# Substitutions in a minibinder for a Nocardia META domain protein

A leucine just past the end of a short strand marks this site on the target, a META domain-containing protein from Nocardia. An 83-residue minibinder approaches it with both a helix and a strand. All structures and binding outcomes here are computed predictions, and none comes from an experiment.

Target sequence: MVEHSTTVSEELFPPMNRPTLWGQRYASVSVTDDGTPRVLVRNTRITLWFVAETRRLSAHAGCNTTMFDADIVGDILDARAPSSTLMACSPESEGQDLWLIDFLTRGPTFAVSEDGLVLTNSRTWIAFERVRDPEPESVGSRWFAPEPVGARGSFW

Starting binder: RSRLEELAELFAEARRRLAELRAAGLLNPAPSSDPDGPRDPDGRPLYTVRLEYARTGFTPRVALVDANGRPVSADDPIARAQR

Structure prediction before any mutation:
């Protein structure tokens, strides 16, 4: 049996030409708004999880987690039908959550690489680094209160 | 009025409506099928707001749902006051 095709095909043939968002997690490293750095709420990062199994995007910007139905249309991220948890937080964190929902639902252009992701429109540029978590034990909709995307910080 | 201000008003309305339903005893109980669902710091089930934006000619609306996507109350105004 010469062609061990299961091992070879997926990793060698497409990855360099077609990095994928699906299954990946990202955390923001910079935000620029109209050419000027935007300072996020103290002690927060924007985090994204592109959930491959459900074709959904989970986003968090400091308070609530918002899920979107998500598609890739060319180089546009088409995020629709946001559903957000409804915790009360500081006005600044709530405002940052809403700002992110508004940004994502306007169809930003994306550029993905092995190590990162950029989302941009005519005004805003958000650069993310890829976050490599240990494989989660559950890939379904496991939700930990209060911050499912922050559960990684609980593990040493 | 900007889209961000509209979103802020929708979320504020959702919080007020949730508080009214809770005070009136009209919230449906959390489904037992989701004992591990997300909870706020007080241990209560987190409710969600779902936003629908129409592309044209449509007023955005909010629905209060539980972790399974079901309405939190039969008296949810969005379920009755559809356009």
């Amino acid at each position: 049996m010469v062609e061990h095709s299961t091992t070879v095909s997926e990793e060698l043939f497409p990855p360099m030409n077609r990095p994928t968002l699906w299954g990946q997690r990202y955390a923001s490293v910079s935000v620029t708004d109209d050419g000027t750095p935007r300072v996020l709420v103290r002690n927060t990062r924007i985090t994204l999880w592109f959930v491959a199994e459900t074709r959904r995007l989970s986003a968090h910007a400091g308070c609530n987690t918002t899920m979107f139905d998500a598609d890739i249309v060319g180089d546009i991220l088409d995020a629709r039908a946001p559903s957000s948890t409804l915790m009360a937080c500081s006005p600044e964190s709530e405002g940052q959550d809403l700002w992110l929902i508004d940004f994502l639902t306007r169809g930003p252009t994306f550029a993905v690489s092995e190590d990162g992701l950029v989302l941009t429109n005519s005004r805003t540029w958000i650069a993310f680094e890829r976050v490599r978590d240990p494989e989660p034990e559950s890939v379904g909709s496991r939700w930990f209160a209060p911050e499912p995307v922050g559960a990684r910080g609980s593990f040493w | 009025r900007s889209r961000l201000e509209e979103l802020a008003e929708l979320f504020a309305e959702a919080r007020r409506r949730l508080a009214e339903l809770r005070a009136a005893g009209l919230l449906n109980p959390a489904p037992s099928s989701d004992p591990d669902g997300p909870r706020d710091p007080d241990g209560r089930p987190l409710y969600t707001v779902r936003l629908e934006y129409a592309r044209t000619g449509f007023t955005p609306r909010v629905a209060l749902v539980d972790a399974n996507g079901r309405p939190v109350s039969a008296d949810d105004p969005i379920a009755r006051a559809q356009r």

That leucine is the target's Leu86. The binder's first strand forms backbone hydrogen bonds with target Pro82, Ser84 and Leu86, while its first helix lies across target Leu86, Glu94, Leu98 and Asp102. Each design below alters the binder and is compared with its parent, the best design up to that point.

## Histidine in place of Phe11 and Leu46

Do these two histidines reduce binding to the target?

Yes, predicted binding falls sharply. In the parent, helix residue Phe11 rests on target Ser84, Leu86 and Leu98, and loop residue Leu46 meets target Thr85 and Met87. The variant has no reliable placement. Polar histidine probably suits these largely greasy contacts poorly, though neither substitution can be blamed alone.

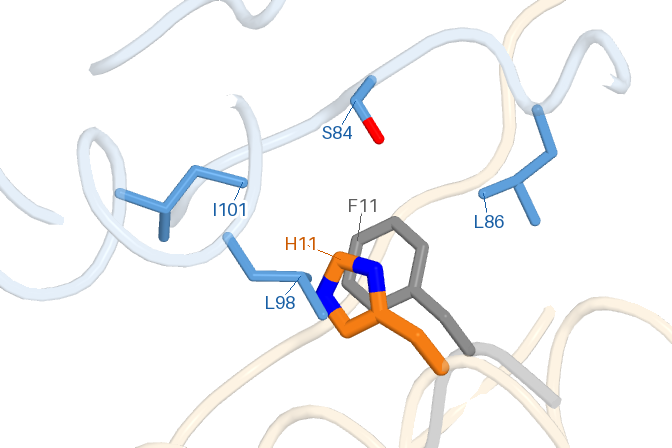
Histidine (orange) in place of Phe11 (gray), with target Ser84, Leu86, Leu98 and Ile101 in blue. Throughout, dashed lines are the polar contacts of just the one model drawn; some don't hold up in repeat predictions, and the text doesn't count them.

## Serine in place of Arg3, leucine in place of Pro38

Where does the design with this serine and leucine stand relative to the parent?

Far ahead in predicted binding, and both substitutions carry forward. Near the start of the helix, Arg3 forms a salt bridge with target Asp102 but sits close to the positive charge of target Arg106. Serine hydrogen-bonds to both. In the loop, Pro38 touches target Trp143, whereas leucine lies against target Met87.

The binder also shifts: its Leu7, Arg39 and Pro45 gain contact with target Ile101, Met87 and Thr85 respectively, while its Leu46 loses contact. Relief of charge repulsion and new hydrophobic packing may both contribute.

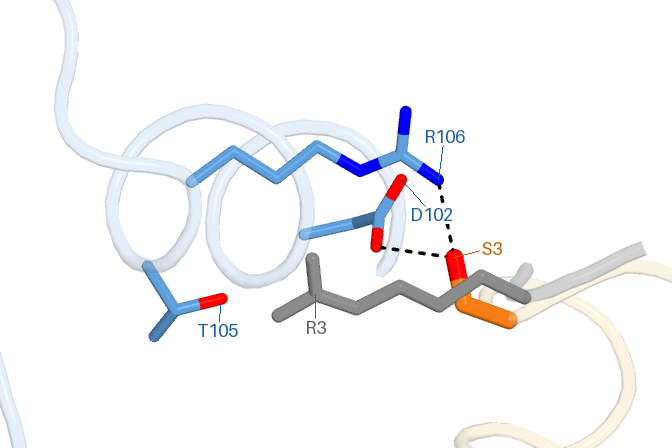
Serine in place of Arg3, with target Asp102, Thr105 and Arg106.

## Serine in place of Thr48

Is binding enhanced by serine at this strand position?

No, it is predicted to be greatly diminished. The parent's Thr48 nestles against target Ser84, Thr85 and Trp143, and with serine no convincing complex emerges. Serine keeps the hydroxyl but lacks the methyl group, suggesting that threonine's branched shape matters for packing or for keeping the strand extended.

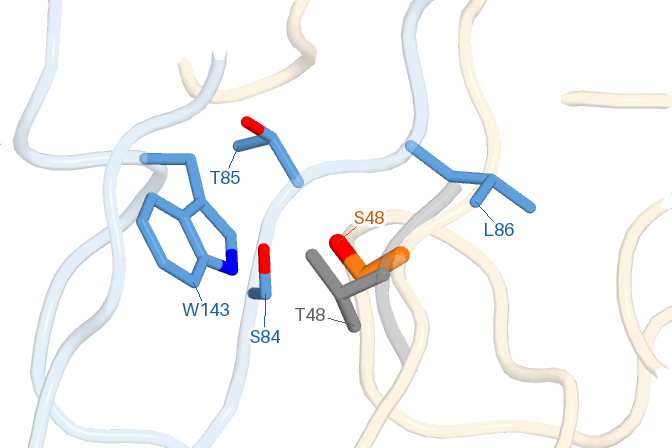
Serine in place of Thr48, overlaid on the parent's pose, with target Ser84, Thr85, Leu86 and Trp143.

## Arginine in place of Ser3, glycine in place of Ala14

Is binding lower or higher after these two helix substitutions?

Much lower, as modelled. The binder moves, and arginine regains its salt bridge to target Asp102 and hydrogen bond to target Thr105, but again crowds target Arg106. Glycine loses alanine's glancing contact with target Leu86 and may loosen the helix. Either change could be responsible.

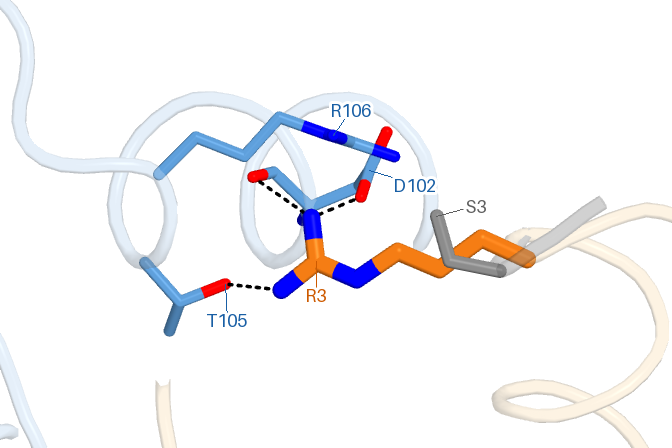
Arginine in place of Ser3, with target Asp102, Thr105 and Arg106.

## Arginine in place of Ser3

With only this arginine introduced, does the binder attach better than before?

No, it is expected to attach far less well. Serine's hydrogen bonds give way to a salt bridge with target Asp102 and a like-charge encounter with target Arg106. The binder shifts, parting its Leu7 from target Ile101 and its Pro45 from target Met87. Position 3 therefore matters by itself, and arginine's charge or bulk seems to cost more than its salt bridge earns.

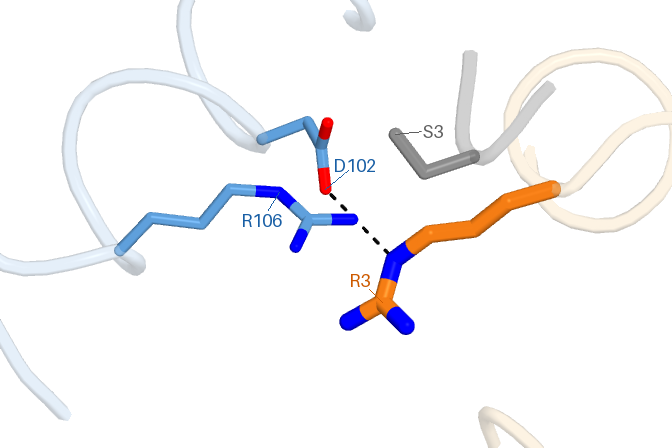
Arginine in place of Ser3, with target Asp102 and Arg106.

## Isoleucine in place of Leu10

Does isoleucine at this helix position reduce binding?

No, predicted binding increases, and this design becomes the parent. Neither side chain keeps a steady hold on the target. The binder settles differently, so an indirect effect on helix packing is possible, but direct contacts do not explain the gain.

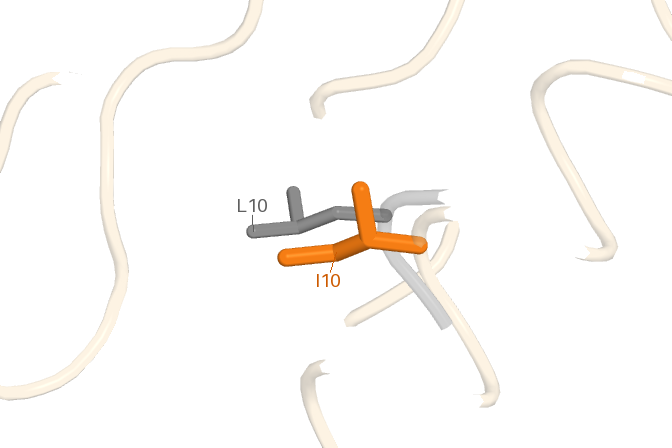
Isoleucine in place of Leu10, with no target residue near enough to draw.

## Isoleucine in place of Ala8, phenylalanine in place of Arg15

Where do these two hydrophobic helix residues leave the design relative to the parent?

Far behind in the prediction. Ala8 only grazes target Leu98, but Arg15 lies along target Leu86 and Ala88, hydrogen-bonds to the backbone of target Met87 and pairs with target Glu94. The variant finds no dependable position. Phenylalanine cannot make those polar bonds, a likely cause, although the larger isoleucine could also interfere.

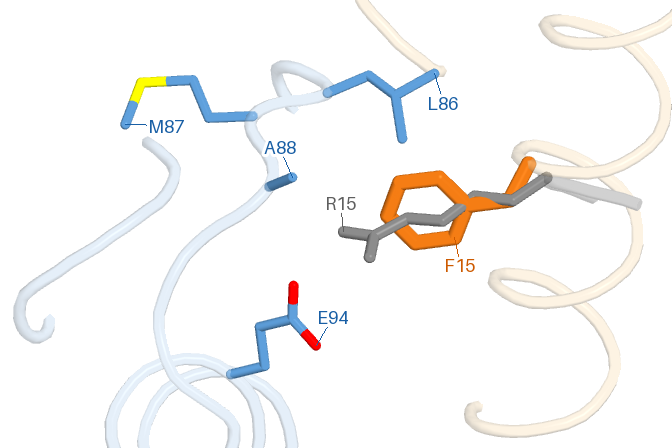
Phenylalanine in place of Arg15, with target Leu86, Met87, Ala88 and Glu94.

## Isoleucine in place of Tyr47

Is binding enhanced by isoleucine at this strand position?

No, computed binding is much diminished. The backbone hydrogen bond to target Leu86 survives, but tyrosine's packing against that residue does not. As the binder moves, its Phe11 gains target Ile101, while its Leu38 loses target Leu86 and Ala88 and its Arg39 loses target Met87. Tyrosine may help seat that binder loop.

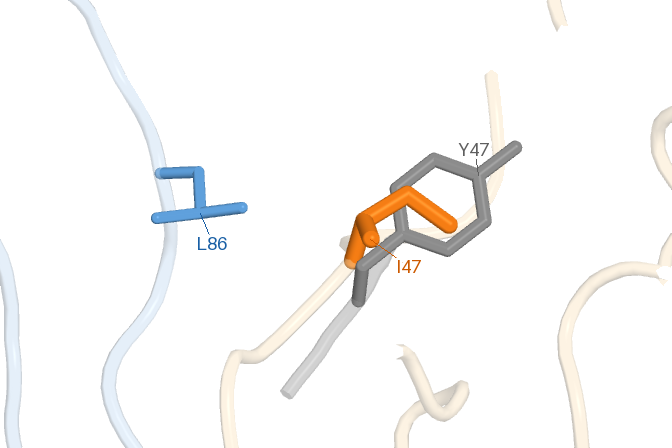
Isoleucine in place of Tyr47 beside target Leu86, with the parent overlaid on the new pose.

## Leucine in place of Asp75

Is binding lower or higher with leucine in this loop?

Far lower, by prediction. Asp75 just brushes target Trp156, and leucine makes no lasting contact. The binder shifts, and its Thr48 and Arg50 both leave target Ser83. Aspartate may support the binder's own structure and so help position the strand.

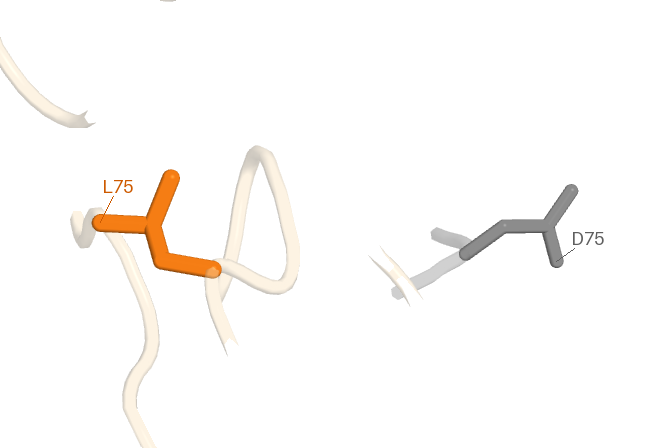
Leucine in place of Asp75, with the parent overlaid on the new pose and no target residue near enough to draw.

## Isoleucine in place of Leu51 and Val62

Does the binder attach better with these two isoleucines?

No, it is predicted to attach less well. In the first strand, position 51 keeps its backbone bond to target Pro82 but stops packing against it. In the second, position 62 loses a faint touch on target Trp156. Binder Leu7, Phe11 and Val49 gain contacts, while Leu38 loses target Ala88. The lost proline packing may matter, but it is not tested alone.

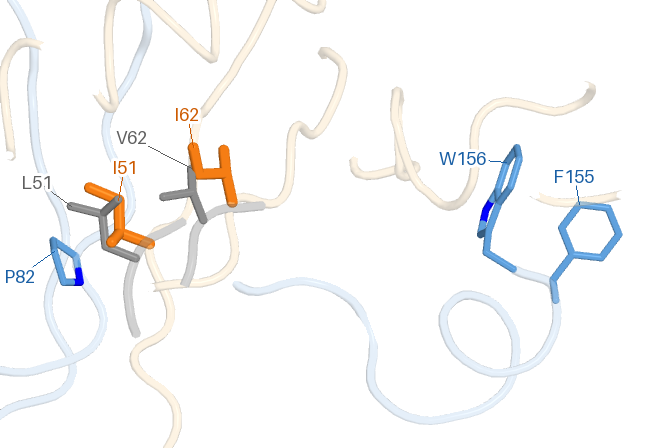
Isoleucine in place of Leu51 and Val62, with target Pro82, Phe155 and Trp156.

## Glutamine in place of Asp42

Does glutamine in this loop reduce binding?

Yes, it reduces modelled binding. Neither residue consistently touches the target, so the contacts offer no explanation. Aspartate often stabilizes turns, and might do so here.

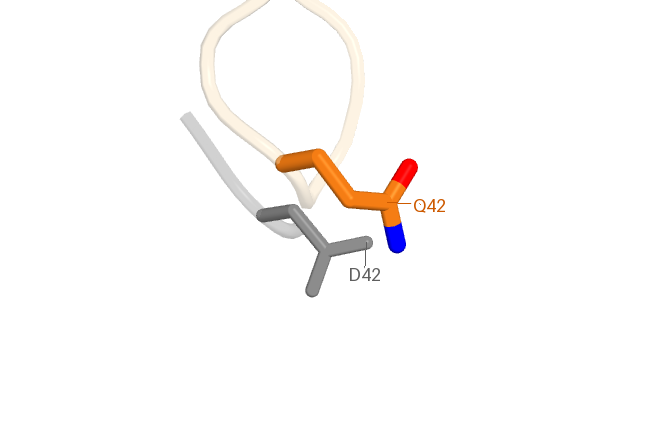
Glutamine in place of Asp42, with the parent overlaid on the new pose and no target residue near enough to draw.

## Alanine in place of Arg15

Where does this alanine design stand relative to the parent?

Far behind in predicted binding. Alanine is too short and nonpolar to replace arginine's salt bridge to target Glu94, backbone bond to target Met87 and packing on target Leu86 and Ala88. No trustworthy arrangement emerges. With the earlier phenylalanine design, this suggests that the helix needs both reach and polar bonding here.

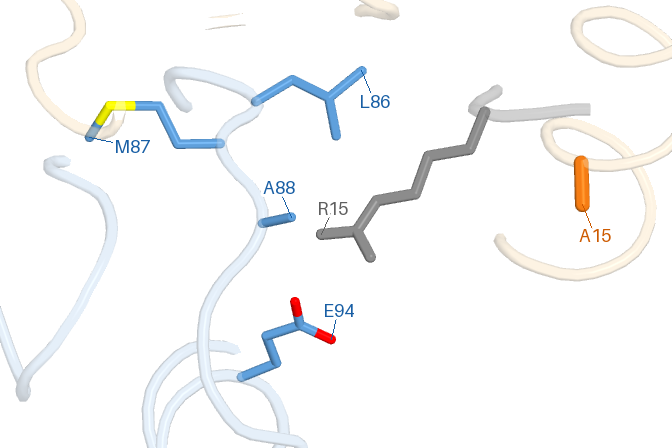
Alanine in place of Arg15, overlaid on the parent's pose, with target Leu86, Met87, Ala88 and Glu94.

## Valine in place of Arg39

Is binding enhanced by valine in this loop?

No, predicted binding is essentially unaltered, and the parent stays. Valine leans on target Met87 as arginine does, although binder Leu38 loses its own contact with that methionine. Position 39 apparently needs no positive charge.

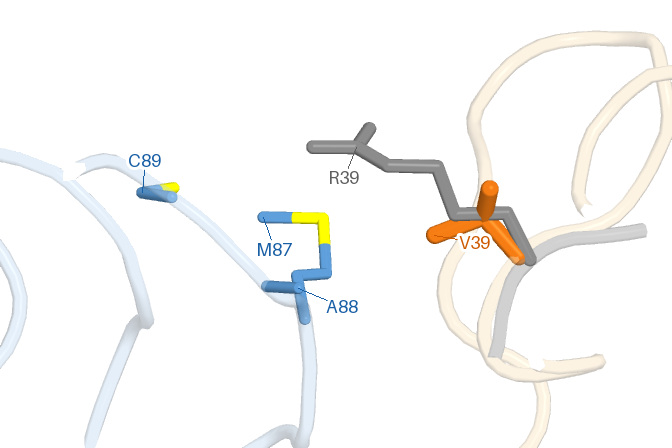
Valine in place of Arg39, with target Met87, Ala88 and Cys89.

## Arginine in place of Leu4, alanine in place of Arg50

Is binding lower or higher after this pair of substitutions?

Much lower, as computed. In the parent's helix, Leu4 covers target Leu98 and Asp102. In its strand, Arg50 lies against target Ser83 and Phe155 and hydrogen-bonds to the backbone of target Ala151. The variant cannot be placed with confidence. Charging a hydrophobic contact or removing a long side chain could each account for that.

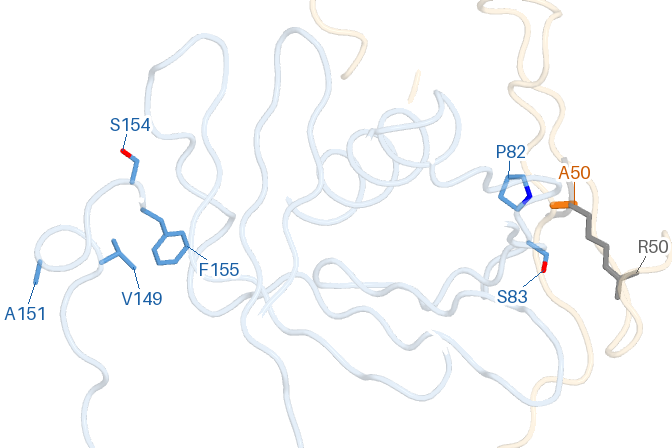
Alanine in place of Arg50, with target residues including Ser83, Ala151 and Phe155.

## Leucine in place of Tyr53, isoleucine in place of Ser73

Does the binder attach better after these two loop substitutions?

No, weaker attachment is expected. Tyr53 rests against target Pro82, a contact leucine does not keep, while neither residue at position 73 engages the target. Aromatic rings pair well with proline, which makes the lost tyrosine a plausible but unproven cause.

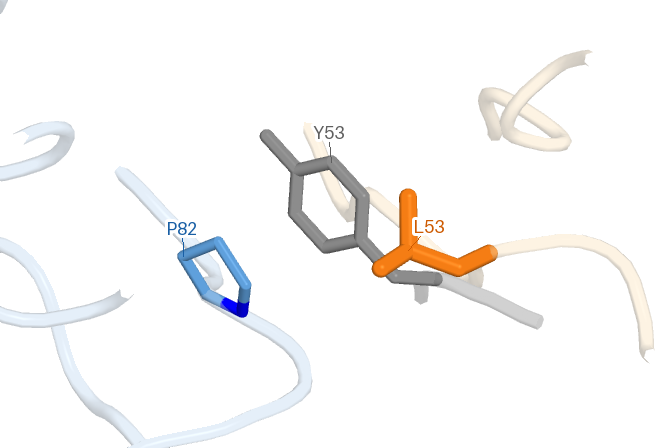
Leucine in place of Tyr53, with target Pro82.

## Tryptophan in place of Pro77

Does tryptophan in this loop reduce binding?

Yes, predicted binding drops. The binder shifts, yet neither residue has a stable contact with the target, leaving the cause unclear. Proline's rigidity may help shape the loop.

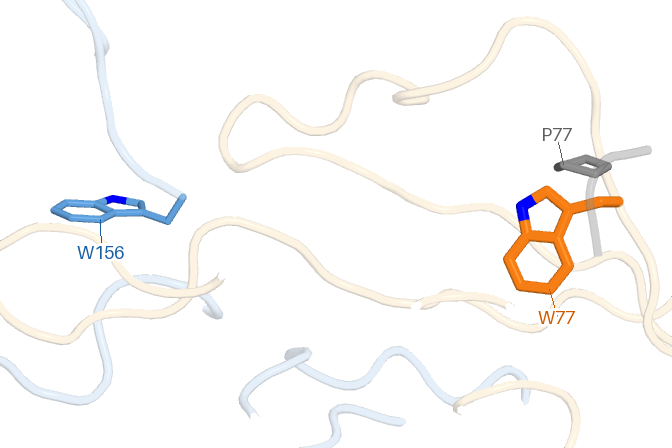
Tryptophan in place of Pro77, with target Trp156.

## Valine in place of Ser3, methionine in place of Arg50

Where does the design with this valine and methionine stand relative to the parent?

Far behind in modelled binding, with no reliable bound position. In the helix, valine lacks the hydroxyl that serine can offer target Asp102. In the strand, methionine might still pack against target Ser83 and Phe155, but cannot replace arginine's hydrogen bond to target Ala151. Both designs lacking Arg50 fare badly, though each carries a second substitution.

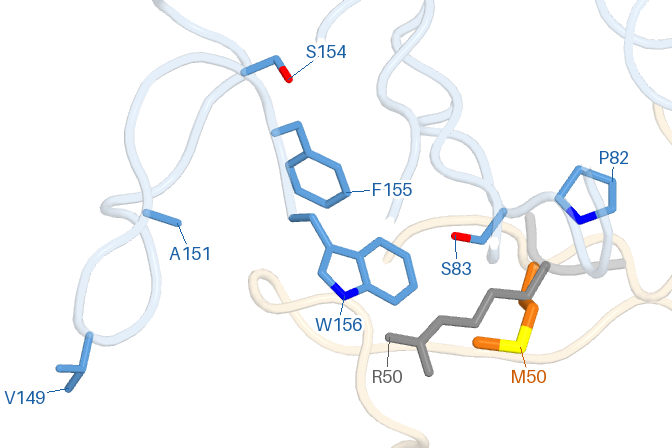
Methionine in place of Arg50, with target residues including Ser83, Ala151 and Phe155.

## The resulting design

The best design overall has serine in place of Arg3, isoleucine in place of Leu10 and leucine in place of Pro38. It is predicted to bind far better than the starting binder, and its interface is modelled with confidence.

Final binder: RSSLEELAEIFAEARRRLAELRAAGLLNPAPSSDPDGLRDPDGRPLYTVRLEYARTGFTPRVALVDANGRPVSADDPIARAQR

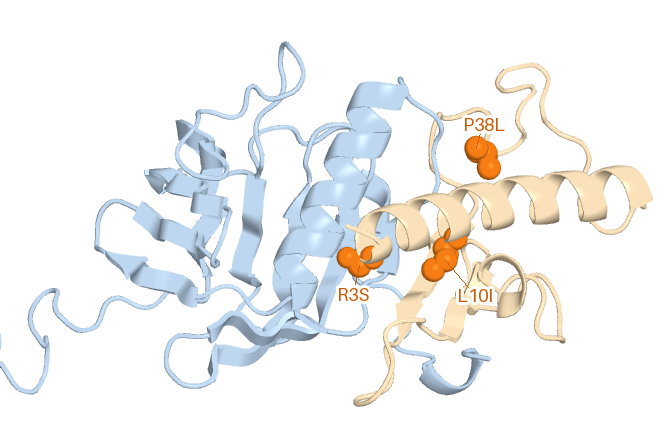
The whole final complex, with the target pale blue, the binder pale orange and the substituted Ser3, Ile10 and Leu38 as orange spheres.

## What this target wants from a binder

The predictions favor a strand whose Tyr47, Val49 and Leu51 form backbone bonds with target Leu86, Ser84 and Pro82. Side chains matter too: tyrosine is preferred to isoleucine at 47, and threonine to serine at 48. Arg50 reaching target Ala151 and Phe155, and Leu51 and Tyr53 against target Pro82, also look useful, though that evidence comes from paired substitutions.

On the helix, they favor a long, positive Arg15 facing target Glu94 and a small, polar Ser3 beside target Asp102. Between these, hydrophobic Leu4, Leu7 and Phe11 cover target Leu86, Leu98 and Ile101, and Ile10 appears to help indirectly. In the loop, Leu38 packs around target Met87, while position 39 accepts arginine or valine.

The predictions argue against placing arginine beside target Arg106, trimming away the polar reach of Arg15 and, less certainly, putting polar residues on the hydrophobic contacts. They also favor keeping binder Asp42, Asp75 and Pro77, since a residue with little or no target contact is not necessarily free to change.